# Antibody variants against a HeH/LEM domain-containing protein

The target, a HeH/LEM domain-containing protein: MAYRVKARFFDLLDNSFLYEVGDSFPRKGYEPSKERLESLLSSNNTEHKPFIEVSGNGNSLDGLKVDELKAKAAELGIELPSNAKKAEIIELLQAHI

The starting Fv, numbered sequentially along each chain: VH: QVQLQESGPGLVKPSETLSLTCTVSGFSLTSNPAHWVRQAPGKGLEWLGVIDDRGYTGYNTPFTSRLTISVDTSKNQFSLKLSSVTAADTAVYYCARWSPKNFDHWGQGTLVTVSS VL: EIVLTQSPDFQSVTPKEKVTITCRASQSVYSFLHWYQQKPDQSPKLLIKHASTLESGIPSRFSGSGSGTDFTLTINSLEAEDAATYYCQQLDLLPITFGQGTKLEIK

Folding the sequences together gives this model.
Amino acid sequence: MAYRVKARFFDLLDNSFLYEVGDSFPRKGYEPSKERLESLLSSNNTEHKPFIEVSGNGNSLDGLKVDELKAKAAELGIELPSNAKKAEIIELLQAHI
Amino acid sequence: QVQLQESGPGLVKPSETLSLTCTVSGFSLTSNPAHWVRQAPGKGLEWLGVIDDRGYTGYNTPFTSRLTISVDTSKNQFSLKLSSVTAADTAVYYCARWSPKNFDHWGQGTLVTVSS
Amino acid sequence: EIVLTQSPDFQSVTPKEKVTITCRASQSVYSFLHWYQQKPDQSPKLLIKHASTLESGIPSRFSGSGSGTDFTLTINSLEAEDAATYYCQQLDLLPITFGQGTKLEIK
């Protein structure tokens, strides 16, 4: 499952690693606990919004149309081949962390 | 053996800048974020801020306008400057290592007195 | 910021008695809470991590419990050396915050 950072935070449970808005979560090589994910996804905090969110239905990219996948790639700054097929776009999006 | 040691002037005049250095040994600052915590005499612990090895900082909200934390990895040092001090800033100042999920090592602390 | 409120602020206790200290968070911190002991003129010492895990080298008379907003540090059969100030500390979100402290003295 891939997540996107919505608010800047130092991850105290991961050696105070700094995440900026728009970063992928988790960083490569880190496996947060389910409890930690629940905390970061929750709006029940002093900011009244989550620190991370699921990245565009990350486990269901297969359900998106090619135009929607291209829009996600553009949002993330991923350059696509001019003739990329749906499966190639999904692989590039899933490898983006 | 991991060690952290605070150093700096123990007496600072009001309105001036408090400046402290933490010298570390037994570990690399490039992999261990550094924190400052203080404790006013007879009072509780107050977190001031964190710096990572790239120099990015997070400050406790009351201090954002007065606090600067910096790091010099070549000297195994990180530092604190707190401007415009008052008597309320009199405290024992600790530097501490956070690794990986707790303050696992603390300096001995240095008392800084702000006297008029 | 997440406010941690300890109770009591101060307690005078008889050796060998059971002591209970509570920490209440202003919002859920899940299990992300530590307990520290601090003796006069010393740096804080970690006792309990993640609400209930005893730190290596800490006597088994210390235990922690709780999750969410309500946490408890327990000392079963108090020893004279346990006279100290105890702090809870949340590690869910910056800023790192501590409870105001609970001072234990021996009667």

All structures and binding effects here are predictions, not measurements, and may be mistaken.

## VH loops and the VL contacts around target L13

Round 1 pairs VH T57Q with VL F32Q, and with both in place the binder is predicted to underperform the starting design, which remains the incumbent. VL F32, in CDR-L1, lies against target L13, E35 and R36, while the backbone of VH T57, in CDR-H2, hydrogen-bonds to target R8. The variant cannot be placed reliably. Losing the aromatic face is a plausible cost, but the two mutations cannot be separated.

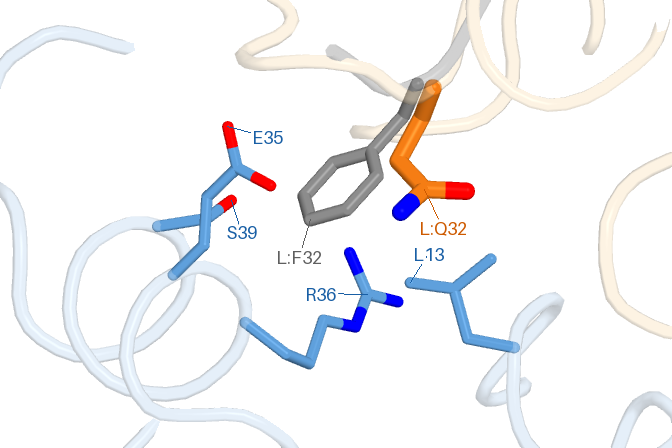
VL F32Q laid onto the earlier design's pose, with the old side chain gray, the new one orange, and target L13, E35, R36 and S39 blue. Only one of the repeated predictions is pictured each time, with dashes for its possible hydrogen bonds; the text follows the consensus of the predictions, so the two can differ.

With VH P33A in round 2, the modelled hold on the target tightens, and this variant becomes the incumbent. The CDR-H1 proline rests on target N15 and S16, which alanine only grazes. Elsewhere, VH D52 and R54 gain hydrogen bonds to the target L18 backbone, and VH R54 settles against target F17. The bonds from VH T57 to target R8 and VL D92 to target S39 disappear. Removing the proline may let CDR-H2 sit better along the target's strand.

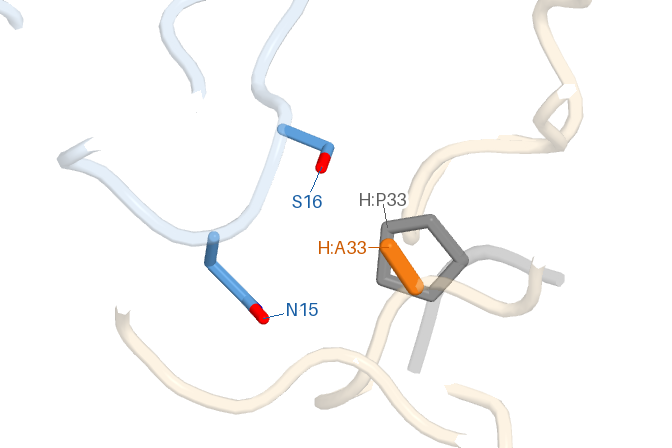
VH P33A beside target N15 and S16.

Round 3 assesses VL S31E with VL L91F, and predicted binding is weaker than the incumbent's. VL S31 hydrogen-bonds to target E35, whereas glutamate puts a like charge beside it. In CDR-L3, phenylalanine meets target L12 and L13 as leucine did. The contacts gained and lost elsewhere in round 2 also revert. Repulsion is a natural suspect, though the larger ring may contribute.

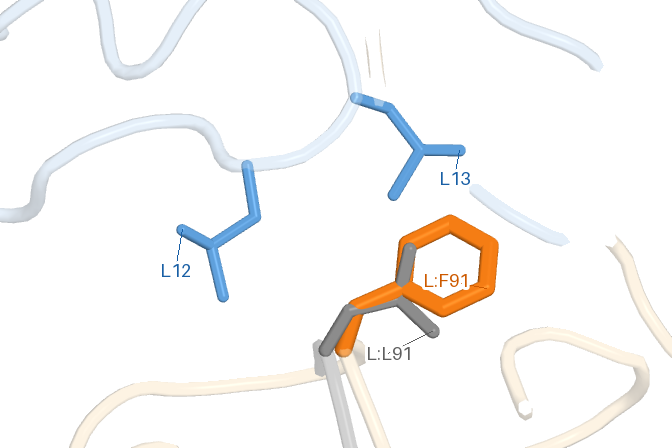
VL L91F with target L12 and L13.

With VH R54W and VL L94I in place in round 4, the binder is expected to fall short of the incumbent. Tryptophan keeps the contact with target F17 and reaches target D67 and E68, but gives up arginine's hydrogen bond to the target L18 backbone. The VL isoleucine still touches target F10 and L12. Either the missing bond or the altered branching could be responsible.

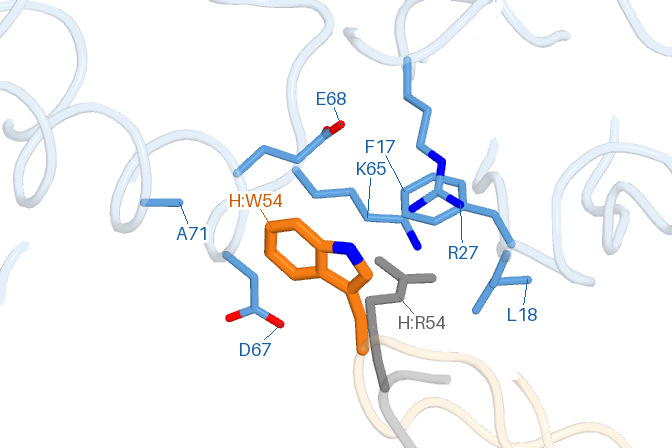
VH R54W among target residues including F17, L18, D67 and E68.

With VH P100G in round 5, the computed hold is essentially unchanged, and proline stays. This CDR-H3 residue bonds to target N15 backbone to backbone, which glycine can also do. Glycine adds further hydrogen bonding to that asparagine and VH W98 comes against target S16, while VH S31 loses its bond to target N15. These shifts may simply cancel.

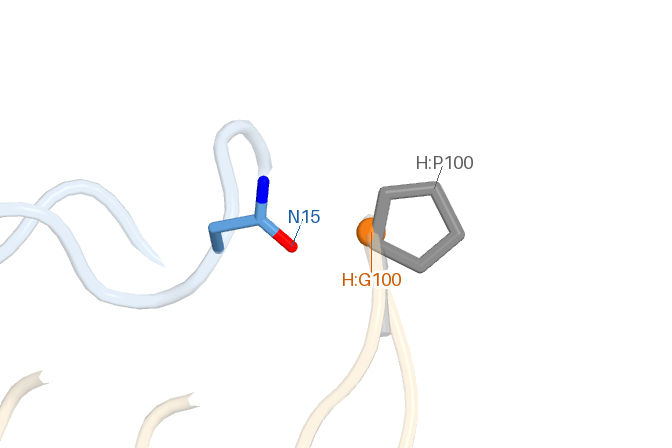
VH P100G next to target N15.

Round 6 tests VH H35N with VL F32T, and modelled binding is far weaker than the incumbent's. VH H35, in CDR-H1, hydrogen-bonds to target S16, and the VL F32 ring spans target L13, E35 and R36. Both replacements are smaller and might not reach their partners, but there is no trustworthy pose to check. Both variants lacking VL F32 fare worse, though each carries a second mutation.

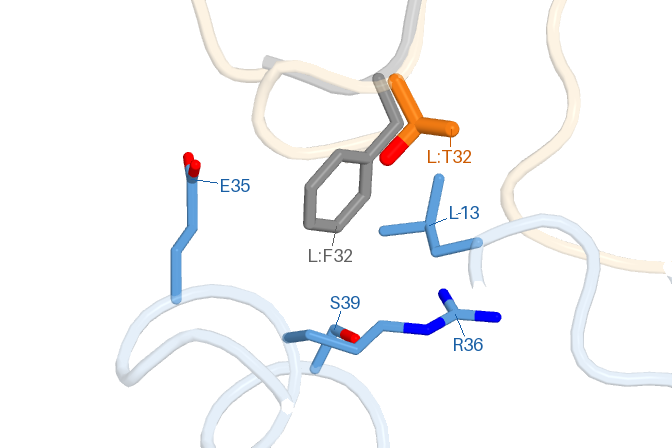
VL F32T laid onto the earlier design's pose, with target L13, E35, R36 and S39.

With VH Y56N in place in round 7, the binder is predicted to roughly match the incumbent, which is retained. Asparagine lies against target L18 as tyrosine does, so this CDR-H2 position seems not to need a ring. VH D52 and R54 lose their contacts with target F17 and L18 at no evident cost, a caution against crediting round 2 to those contacts alone.

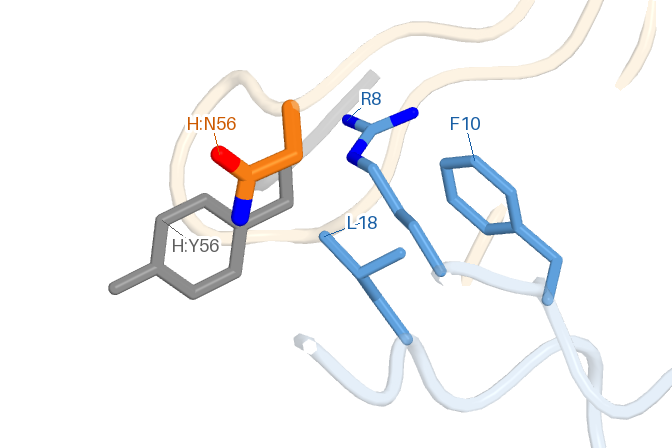
VH Y56N near target R8, F10 and L18.

## CDR-L3 and the target helix

With VL Y30N and VL D92W in round 8, the predicted hold loosens sharply, and neither is kept. VL Y30 leans on E35 and S39 of the target helix, while VL D92 holds target R36 through a salt bridge and a backbone hydrogen bond. The variant's placement is uncertain, but tryptophan cannot form that salt bridge and adds considerable bulk, which could account for the drop.

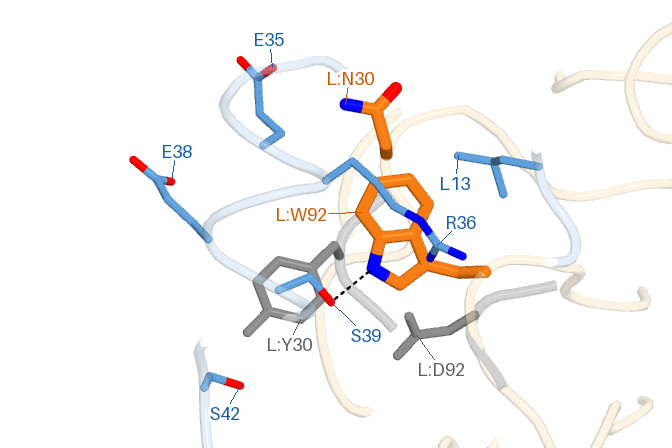
VL D92W and Y30N with target residues including E35, R36, E38 and S39.

Round 9 examines VL L91D with VL L94F, and computed binding is much weaker than the incumbent's. Between them, the two leucines cover target F10, L12 and L13. No dependable pose emerges for the variant. Burying a carboxylate against this greasy patch should be expensive, and phenylalanine may crowd it, but their shares are unknown.

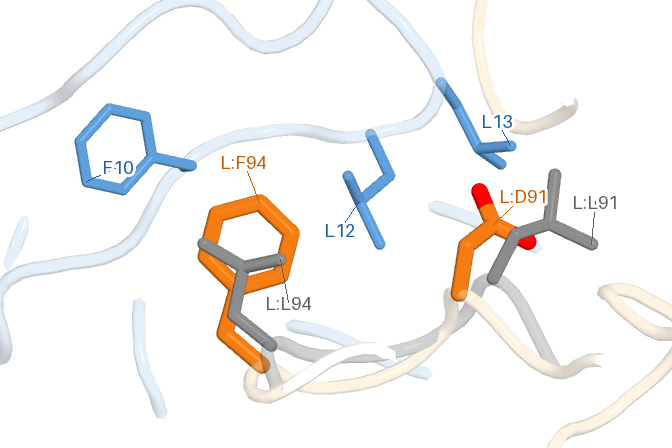
VL L94F and L91D laid onto the earlier design's pose, with target F10, L12 and L13.

## CDR-H2 and CDR-H3

With VH D53I in place in round 10, the binder is predicted to outbind the incumbent and replaces it. The CDR-H2 aspartate only brushes target N15, F17 and R27, and isoleucine is similarly marginal against target N15 and R27. The backbone of VH A33 gains a hydrogen bond to target N15. The side chain's own contacts do not explain the gain, which may be indirect.

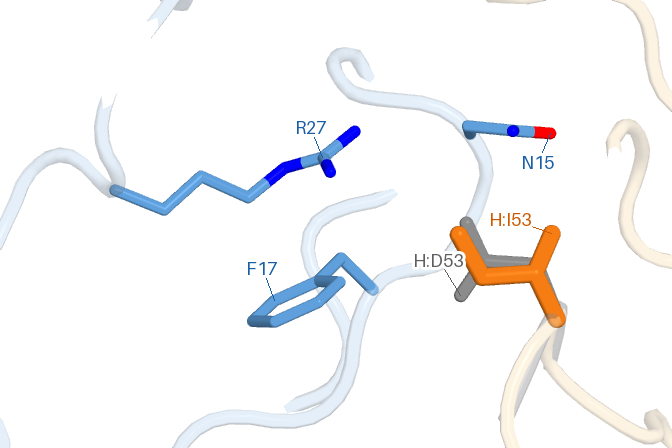
VH D53I near target N15, F17 and R27.

With VH G58V in round 11, the modelled hold loosens, so glycine stays. Valine presses on target F10, which glycine scarcely reaches, and VH A33 and D52 pick up packing too. However, the hydrogen bonds from VH A33 to target N15 and VH D52 to target L18 are lost, as is the contact of VH R54 with target F17. The added bulk may nudge the loops out of register.

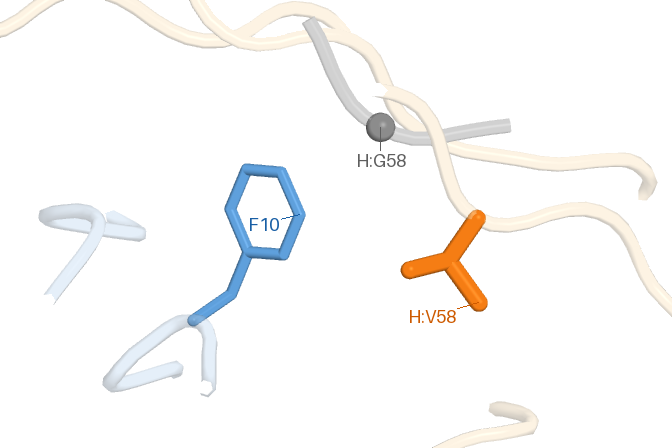
VH G58V beside target F10.

Round 12 combines VH Y56N with VH K101D, and predicted binding is stronger than the incumbent's, so both are carried forward. VH N56 still meets target L18, and the CDR-H3 aspartate lies against target L13 as lysine did, so the contacts offer no explanation. The neutral result for VH Y56N in round 7 points toward the charge reversal, but that variant lacked VH D53I, so the credit stays with the pair.

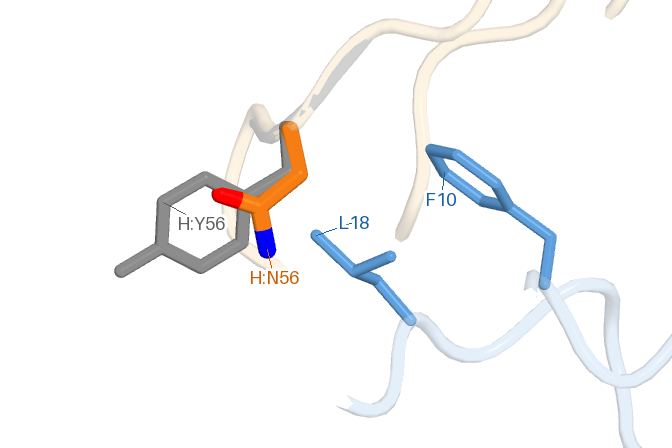
VH Y56N with target F10 and L18.

## VL side chains facing target L12 and the helix

With VL I96F in place in round 13, the binder is expected to underperform the incumbent, and isoleucine stays. Both side chains sit against target L12 from CDR-L3, and no other contact changes. The cause is not visible, though a rigid ring may fit this space less well.

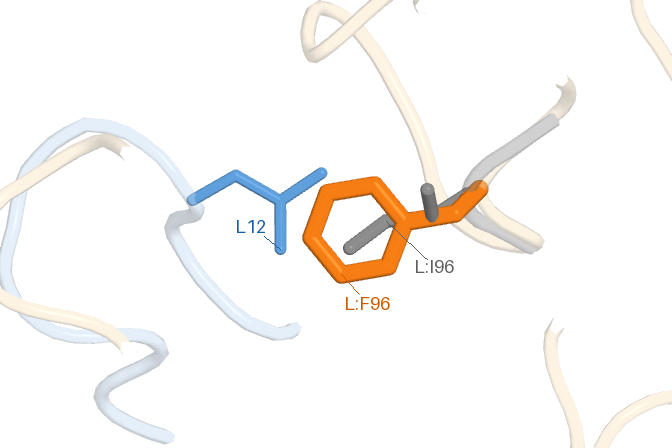
VL I96F next to target L12.

With VL L94V in round 14, the computed hold is about the same, and leucine is retained. Valine still reaches target F10 and L12, so a smaller, beta-branched residue seems acceptable. This hints that VH R54W was the costlier mutation in round 4, although VL L94I is never tested alone.

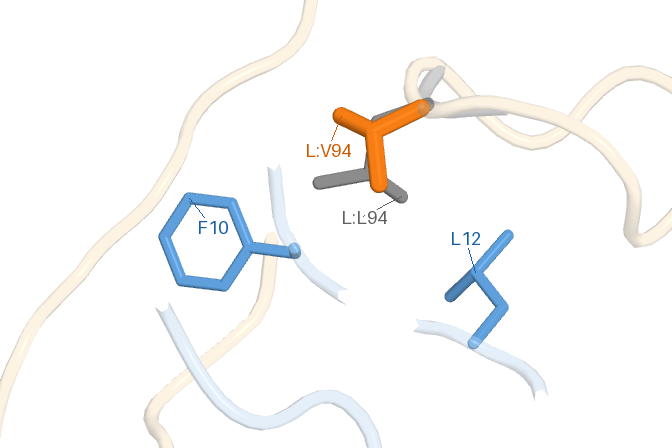
VL L94V with target F10 and L12.

Round 15 assesses VL Y30S, and predicted binding is on par with that of the incumbent, which stands. Serine keeps the contact with target E35 and drops the one with target S39. The ring seems dispensable, which casts suspicion on VL D92W in round 8 without isolating it.

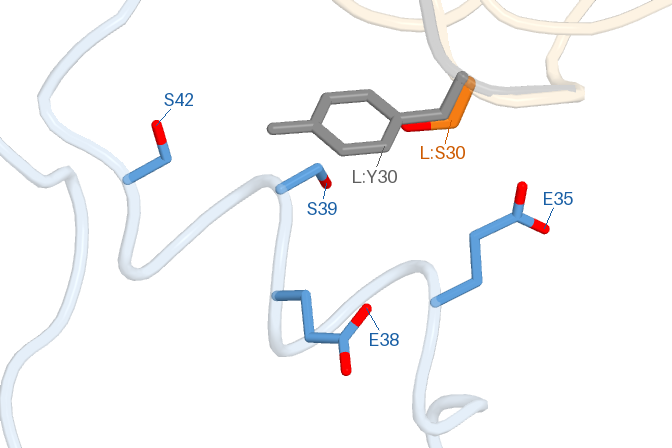
VL Y30S near target E35, E38, S39 and S42.

## The whole interface

The best design comes from round 12. It carries VH P33A, D53I, Y56N and K101D, and is predicted to bind far better than the start.

Its sequence: VH: QVQLQESGPGLVKPSETLSLTCTVSGFSLTSNAAHWVRQAPGKGLEWLGVIDIRGNTGYNTPFTSRLTISVDTSKNQFSLKLSSVTAADTAVYYCARWSPDNFDHWGQGTLVTVSS VL: EIVLTQSPDFQSVTPKEKVTITCRASQSVYSFLHWYQQKPDQSPKLLIKHASTLESGIPSRFSGSGSGTDFTLTINSLEAEDAATYYCQQLDLLPITFGQGTKLEIK

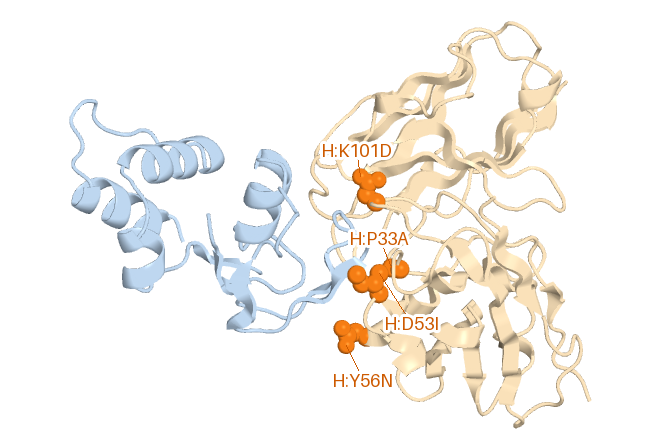
The final complex, with the target pale blue, the binder pale orange and the side chains that differ from the start as orange spheres.

The predictions favor a hydrophobic cover for target F10, L12 and L13: aliphatic residues at VL 91, 94 and 96 and VH 50, with aromatics at VL 32 and VH 98. At the helix, they favor a small hydrogen-bond donor at VL 31 for target E35 and an acid at VL 92 for target R36.

From target N15 to L18, the favored contacts are largely polar, coming from the backbones of VH 31, 33 and 100 and from the side chains of VH H35, D52 and R54. Alanine is preferred to proline at VH 33, isoleucine to aspartate at VH 53, and VH N56 with D101 to the original pair. VH 56, VH 100, VL 30 and VL 94 each tolerate a smaller residue.

The predictions disfavor extra bulk at VH 58 and VL 96. On the less certain evidence of paired mutations, they also argue against removing the VL F32 ring, replacing VH H35 or R54, putting an acid at VL 31 or 91, and giving up the salt bridge to target R36.